# Mutating a minibinder against a bacterial DUF664 protein

The target was a bacterial DUF664 domain-containing protein.

Target sequence: MTDHVDPPWEPPLAGTEIEHLVGALDRQRWTFRWKADGLDAEALGFRLPSSSLSLGALLKHLAACEALKMTWDIDASRPWEPFAREDAHLWAFESAATDSPEELYALYDGVVARARERTAELLASGGLDQTVALGQQWGVTVSLRRVLFDLLEEYARHTGHADLLREAVDGRVGEDPPEDWRPVS

Starting binder sequence: RRRDDDDDFEEFLDDLRKWIKRQRRAVNKVEERSDGGDSPFDFDALREALDELEEAVRIIRELYDDDDADDDEAEAANERLFRLIRRFFRLFR

Here is the predicted structure of the unmutated complex.
């Protein structure tokens, strides 16, 4: 009998709140990436008749959410490029249509990798109750827990959008990638 | 007590007003670039949210300038201001 190692999108069955939250967030990061994976520019730009969302735009939008939440929201530091701009959320949707698939995948994958490292650093220095910079300028206390749950909510909504977009593009359905799938670098 | 703290809070409110103006310019600029094409954004809703933010800033400034203002009213106004800021960001989809 060989040892079995769960794929990276399989969250733990039991554990601490941190382990569950990080596992759930990573599951969304991986399964969203699978729904967007391996498409050309036409497929990444595809829109359902009822919406102006596309998988390409969602790749860049979620990268922007990650970059801003891990910098500006946490400690008011400069967002990671190319999101160091005042209109980052608006610009991410607008500009995605002119990016190549390779640029969009590299951007998403790179930002997610940085966000994983940043989250690990923050959680190594304290718990989910750490106070973050978000809200302090407005006299409100916000926790790291809240920032991470907001990111999870963002992914949950957009992964559902990605499911429908992907199914319309090439019929891919289901919530889990094949166990040996990994995104192409 | 309130006099020294009021100077720092006035600077915060001035910075927030400037931030609102910058956001409004960005919203208007993105709308111009869309020029009647499809957009994932509701630009009128974004501007309405910024209008509500401007009004909320005026209200909280008046509460902090009023020596008789209720502390509970000031706390409620701060929470409303932050909820309006969060609502604005959620309009970005």
């Amino acid at each position: 009998m060989t040892d079995h190692v769960d794929p990276p999108w399989e969250p733990p069955l039991a554990g601490t709140e941190i382990e569950h939250l990080v596992g759930a967030l990573d599951r969304q990061r991986w399964t969203f990436r699978w729904k967007a994976d391996g498409l050309d520019a036409e497929a990444l730009g595809f829109r359902l008749p009822s919406s102006s969302l596309s998988l390409g735009a969602l790749l860049k939008h979620l990268a922007a959410c990650e970059a801003l939440k891990m910098t500006w929201d946490i400690d008011a530091s400069r967002p990671w490029e190319p999101f160091a701009r005042e209109d980052a959320h608006l610009w991410a949707f607008e500009s995605a249509a002119t990016d190549s698939p390779e640029e969009l995948y590299a951007l998403y994958d790179g930002v997610v990798a940085r966000a994983r490292e940043r989250t690990a650093e923050l959680l190594a220095s304290g718990g989910l109750d750490q106070t973050v910079a978000l809200g302090q300028q407005w006299g409100v206390t916000v926790s790291l827990r809240r920032v991470l749950f907001d990111l999870l909510e963002e992914y949950a909504r957009h992964t559902g959008h990605a499911d429908l977009l992907r199914e319309a593009v090439d019929g891919r359905v289901g919530e889990d990638p094949p166990e040996d799938w990994r995104p192409v670098s | 007590r309130r006099r020294d703290d009021d100077d720092d809070f006035e600077e915060f409110l001035d910075d927030l007003r400037k931030w609102i103006k910058r956001q409004r310019r960005a919203v208007n600029k993105v709308e111009e670039r869309s020029d009647g094409g499809d957009s994932p954004f509701d630009f009128d809703a974004l501007r309405e949210a910024l209008d509500e933010l401007e009004e909320a800033v005026r209200i909280i400034r008046e509460l902090y300038d009023d020596d008789d203002a209720d502390d509970d009213e000031a706390e409620a106004a701060n929470e409303r201001l932050f909820r309006l800021i969060r609502r604005f960001f959620r309009l970005f989809r």

All structures and binding changes here were computed, not measured, and reflect how a structure prediction model judged each variant's interface.

## The binder's third helix and C-terminus

The first variant combined F89I and R93Y, and it ranked far lower than the starting design. Binder Phe89, in the third helix, had only grazed target His89. The binder's terminal Arg93 had rested against target Leu53 and hydrogen-bonded to the backbone of target His158. With both replaced, the model could not place the binder reliably, so there were no trustworthy new contacts to inspect. Either mutation, or both, could have been responsible.

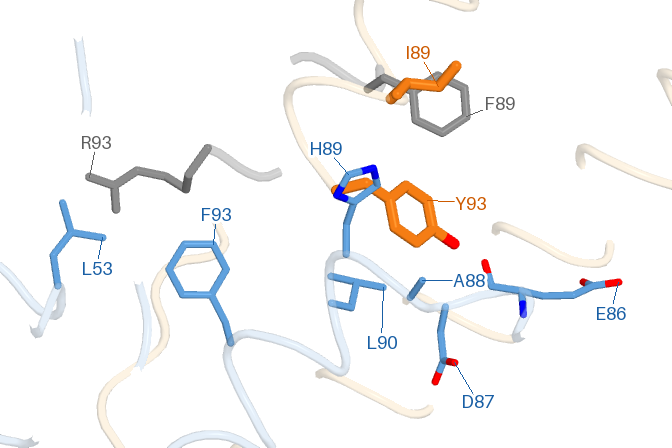
F89I and R93Y, laid onto the earlier design's pose near target Leu53, His89 and Phe93, with old side chains in gray, new ones in orange and target residues in blue. Throughout, dashed lines are the polar contacts of just the one model drawn; the discussion ignores those that don't recur across predictions.

Q23S together with R86N was predicted to weaken binding. Binder Gln23, in the first helix, had lightly touched target Glu86. Binder Arg86, in the third, had formed a salt bridge with target Asp150 while lying near the like charge of target Arg146. Neither shorter, neutral replacement kept a steady contact with the target. A possible repulsion was gone, but so were a salt bridge and a small polar contact, and the cost could not be divided between the mutations.

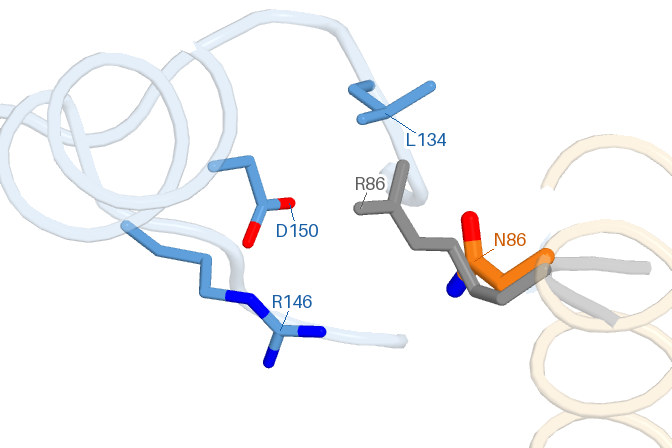
R86N, shown with target Leu134, Arg146 and Asp150.

## Around target Leu90 and Trp138

With L46F, the variant ranked worse than the starting design. Binder Leu46 sat in the second helix and just reached target Leu90. A larger hydrophobic side chain can sometimes close such a gap, but phenylalanine left the model unsure of how the proteins fitted together. The rigid ring may have disturbed the packing of the binder's own helices.

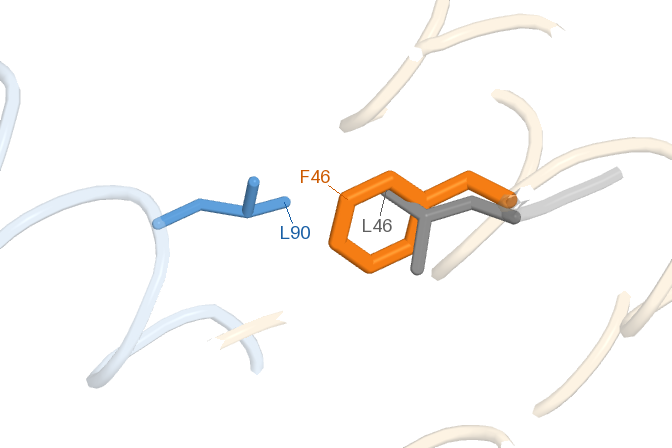
L46F, shown with target Leu90.

F82L made the modelled interface deteriorate. From the third helix, binder Phe82 had spread across a largely hydrophobic patch formed by target Leu134, Gly135, Trp138, Val140 and Val142. Leucine retained only the contact with Val140, and a new salt bridge between binder Arg93 and target Glu153 did not compensate. Since leucine is also hydrophobic, the patch appeared to need the breadth and flat shape of the ring as well.

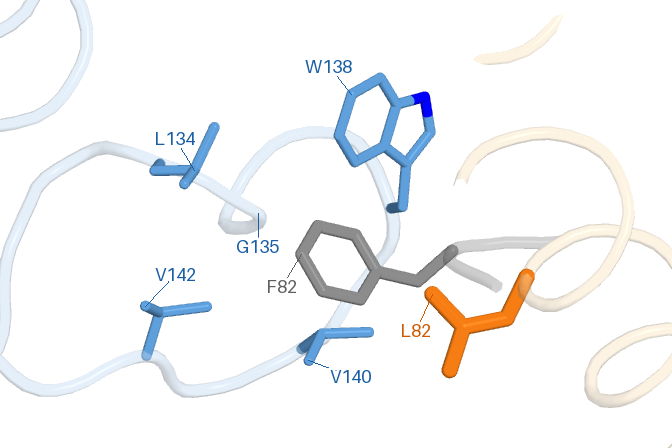
F82L, shown with target Leu134, Gly135, Trp138, Val140 and Val142.

The variant carrying R1G and E75Q was predicted to bind better, and it became the running best. Binder position 1 had no steady target contact as either arginine or glycine. Binder Glu75, in the third helix, had none either, but Gln75 formed a hydrogen bond to the backbone of target Gly139, in the loop beside Trp138. A glutamine amide can donate a hydrogen bond to a backbone carbonyl, which a charged glutamate cannot. That made E75Q the more plausible contributor, although it was never tested alone. Both mutations were carried forward.

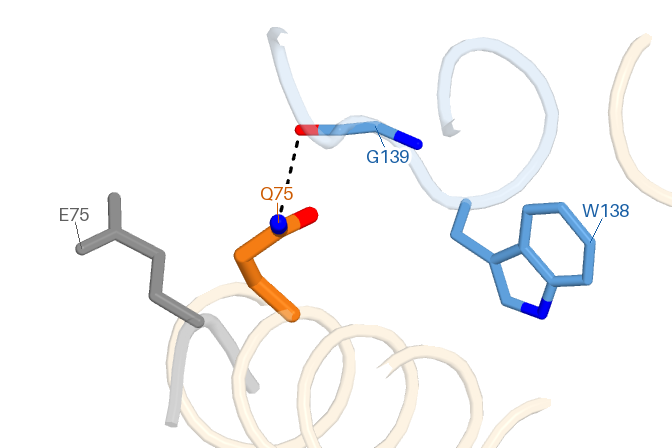
E75Q, shown with target Trp138 and Gly139.

L46M ranked lower than the new running best. Methionine brushed target Leu90 just as the binder's leucine had, so the contacts did not explain the decline. Taken with L46F, the result suggested that leucine suited the local packing of the second helix better than either a ring or a more flexible chain.

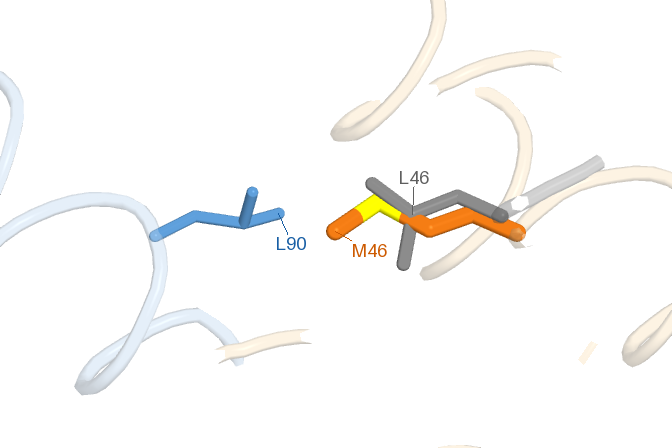
L46M, shown with target Leu90.

## Target His89, Leu90 and Phe93, and the Trp138 patch

F41T was predicted to weaken binding greatly. Binder Phe41, in the loop between the first two helices, had nestled against target Leu90 and Phe93, where a ring could cover both an aliphatic and an aromatic side chain. With threonine there, the model found no dependable arrangement of the complex. Threonine is both smaller and more polar, and this variant could not distinguish those effects.

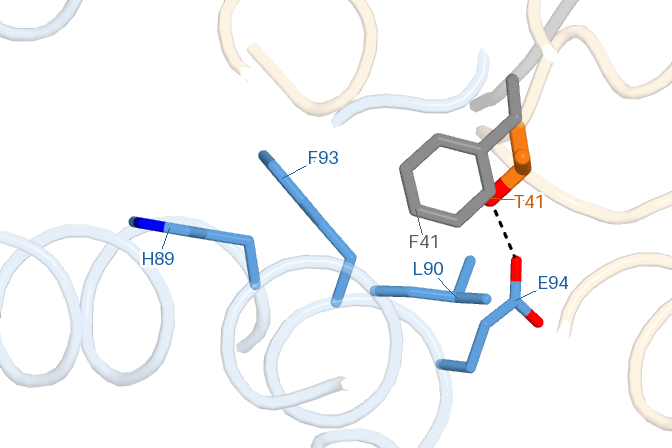
F41T, shown with target His89, Leu90, Phe93 and Glu94.

When F82L was paired with F89L, the modelled interface deteriorated sharply. Binder Leu82 reached target Leu134, Trp138 and Val140 this time, but lacked the phenylalanine's contacts with Gly135 and Val142. Binder Phe89 had lain against target His89 in the running best, whereas Leu89 only skimmed it. Binder Leu81 also lost contact with target Trp138. The drop was larger than for F82L alone, hinting that the ring at position 89 mattered too, though the two variants were built on different backgrounds.

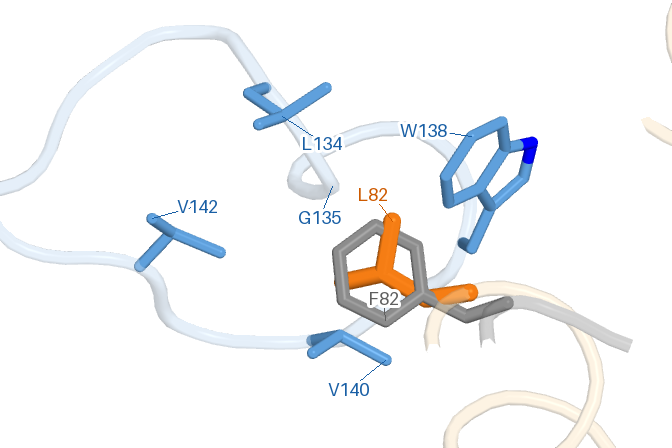
F82L in the variant with F89L, shown with target Leu134, Gly135, Trp138, Val140 and Val142.

R86A combined with F92R ranked far worse than the running best. Alanine at binder position 86 made no steady target contact, giving up both the salt bridge to Asp150 and the proximity to Arg146. Near the end of the third helix, binder Arg92 still lay against target His89 and Leu90, as Phe92 had. Touching the same residues need not be equally favorable, however, and a charged side chain is probably a poor substitute for a ring beside a leucine. Neither mutation was isolated, so this remained an inference.

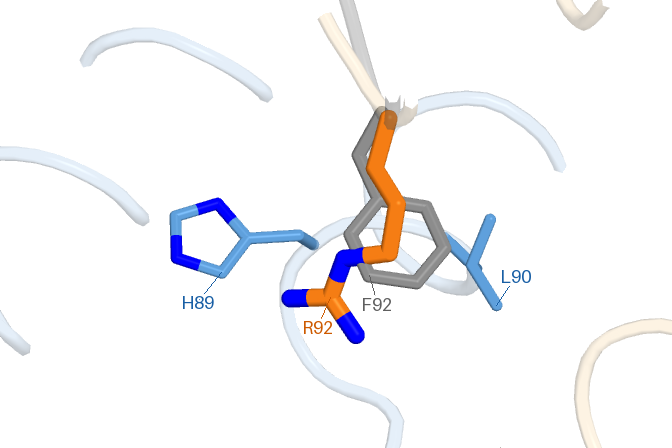
F92R, shown with target His89 and Leu90.

N78L left the ranking essentially unchanged and was not kept. Binder Asn78, in the third helix, already leaned on target Trp138, and leucine did the same. Making this contact more hydrophobic brought no evident benefit, so the position seemed less selective than nearby position 82.

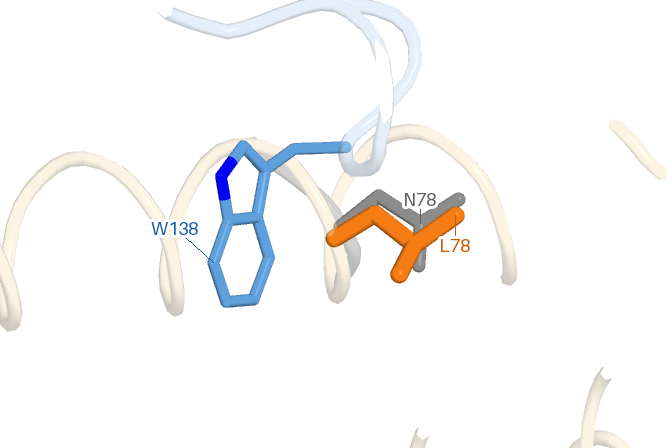
N78L, shown with target Trp138.

A26P and F82S, introduced together, were predicted to weaken binding. Binder Ala26 had made glancing contact with target Asp87 and Leu90. Proline pressed against Asp87 alone and, lacking a backbone amide hydrogen, may have strained the first helix. Binder Ser82 touched only target Val140, leaving the rest of the phenylalanine's patch. That loss resembled the one seen with F82L, but the proline could also have contributed.

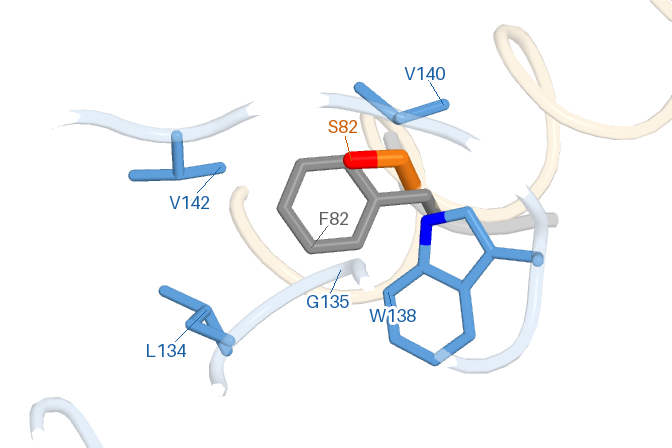
F82S, shown with target Leu134, Gly135, Trp138, Val140 and Val142.

The F41V variant ranked far below the running best. As with threonine, the model could not settle on a convincing complex once the binder's ring was removed from target Leu90 and Phe93. Valine is about the size of threonine but nonpolar, which made the comparison informative. Polarity alone could not explain both results, and the site more likely needed the reach and surface area of phenylalanine.

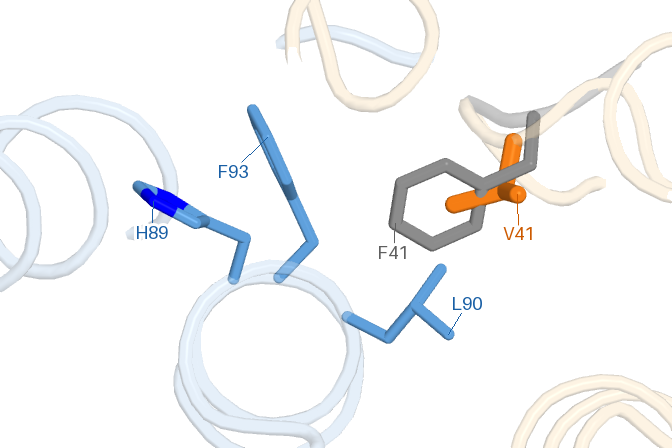
F41V, shown with target His89, Leu90 and Phe93.

## The rim of target Trp138

With N78M and F82L, the design was predicted to bind worse. Binder Met78 maintained the asparagine's contact with target Trp138, while binder Leu82 again touched only target Val140. Since F82L had been unfavorable by itself, it was the likelier cause. A longer hydrophobic side chain one helical turn away did not make up for the missing ring.

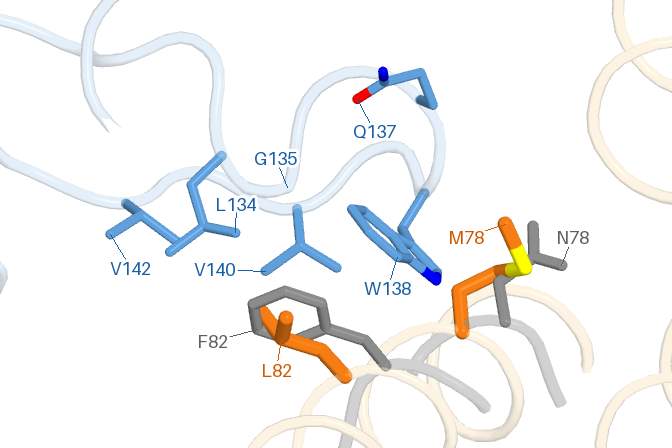
F82L and N78M, shown with target Leu134, Gly135, Gln137, Trp138, Val140 and Val142.

F9A ranked about level with the running best and was not carried forward. Binder Phe9, early in the first helix, had made only a marginal contact with target Gln137, and alanine made no steady contact. Unlike the rings at positions 41 and 82, this one covered little of the target, which probably explained why it could be spared.

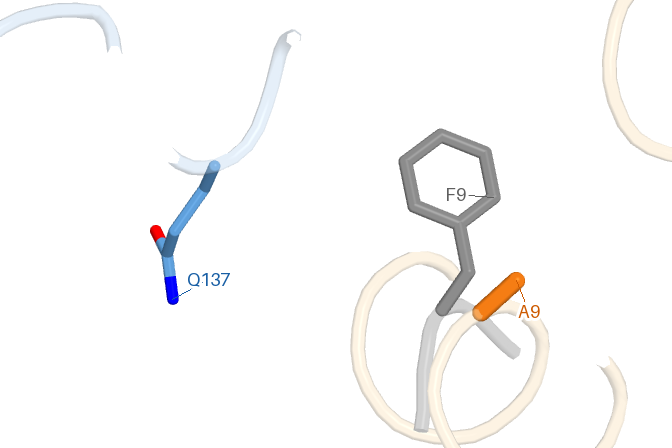
F9A, shown with target Gln137.

I85H improved the modelled interface and joined the running best. Binder Ile85, in the third helix, had rested against target Trp138, and histidine kept that same partner. Its flat, polar ring may have complemented the tryptophan's indole better than a branched aliphatic side chain did, but the contacts alone did not reveal the reason.

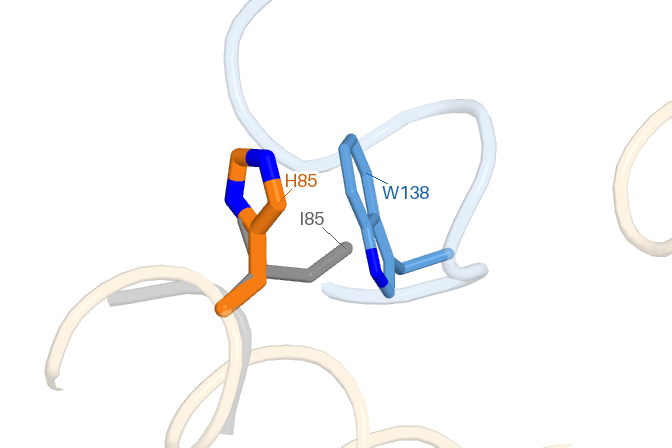
I85H, shown with target Trp138.

## Around target Arg146 and Asp150

R86E was predicted to strengthen binding, and it was kept. In the running best, binder Arg86 no longer showed its earlier salt bridge to target Asp150 and instead lay near the positive charge of target Lys69. Glutamate formed a salt bridge with target Arg146, though it also came close to the like-charged Asp150. Elsewhere, binder Phe9 gained contact with target Trp138, binder Arg22 settled against target Glu86, and binder Arg83 came near target Arg146, a potential repulsion.

The new salt bridge plausibly outweighed these unfavorable pairings, perhaps helped by the added packing. The asparagine and alanine tried earlier at position 86 could offer no such charge pairing, although each had come with a second mutation.

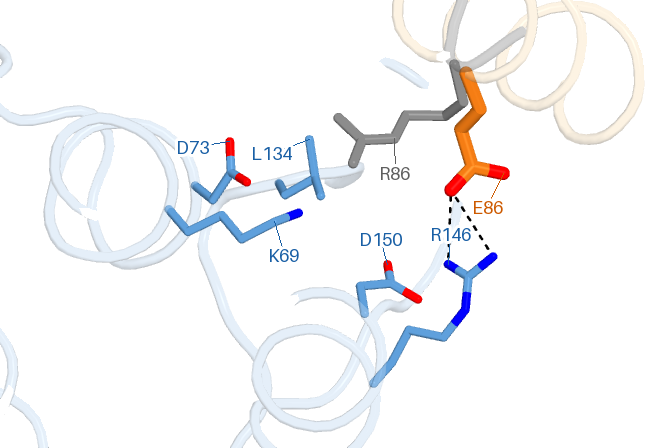
R86E, shown with target Lys69, Asp73, Leu134, Arg146 and Asp150.

## What the predictions favor at this interface

The best design overall carried R1G, E75Q, I85H and R86E. It ranked far higher than the starting design, and its interface was predicted with confidence.

Final binder sequence: GRRDDDDDFEEFLDDLRKWIKRQRRAVNKVEERSDGGDSPFDFDALREALDELEEAVRIIRELYDDDDADDDEAQAANERLFRLHERFFRLFR

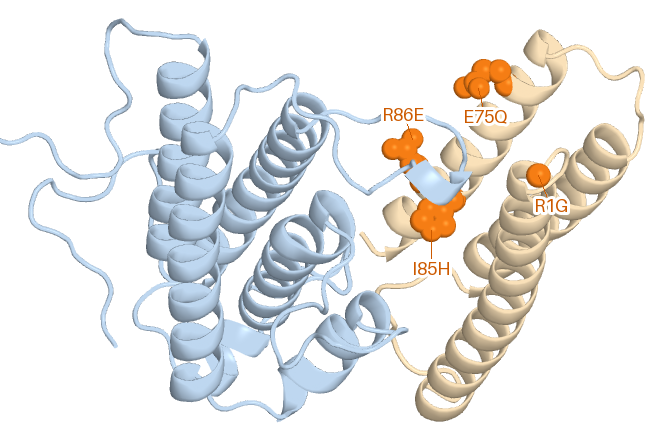
The whole final complex, with the target in pale blue, the binder in pale orange and the side chains that differ from the start as orange spheres.

The predictions favor a binder that covers two hydrophobic regions of this target with broad rings. At the patch around target Trp138 and Val140, they favor phenylalanine at binder position 82 and histidine over isoleucine at 85, with binder Phe12, Leu16 and Leu81 also surrounding the tryptophan. At target Leu90 and Phe93, they strongly favor phenylalanine at binder position 41. Binder Phe89 and Phe92, beside target His89, and the terminal Arg93 also look worth keeping, though each was changed only alongside another mutation.

Around these regions, the predictions favor polar groups with a specific partner: an acidic side chain at binder position 86 for target Arg146 and, less certainly, a glutamine at 75 for the backbone of target Gly139. Binder Arg22 and Arg33 supply modelled salt bridges to target Glu86 and Glu94, but were never varied. Positions 9 and 78 appear more tolerant. The changes to avoid are smaller side chains at 41 or 82, even hydrophobic ones, and phenylalanine or methionine in place of the binder's Leu46.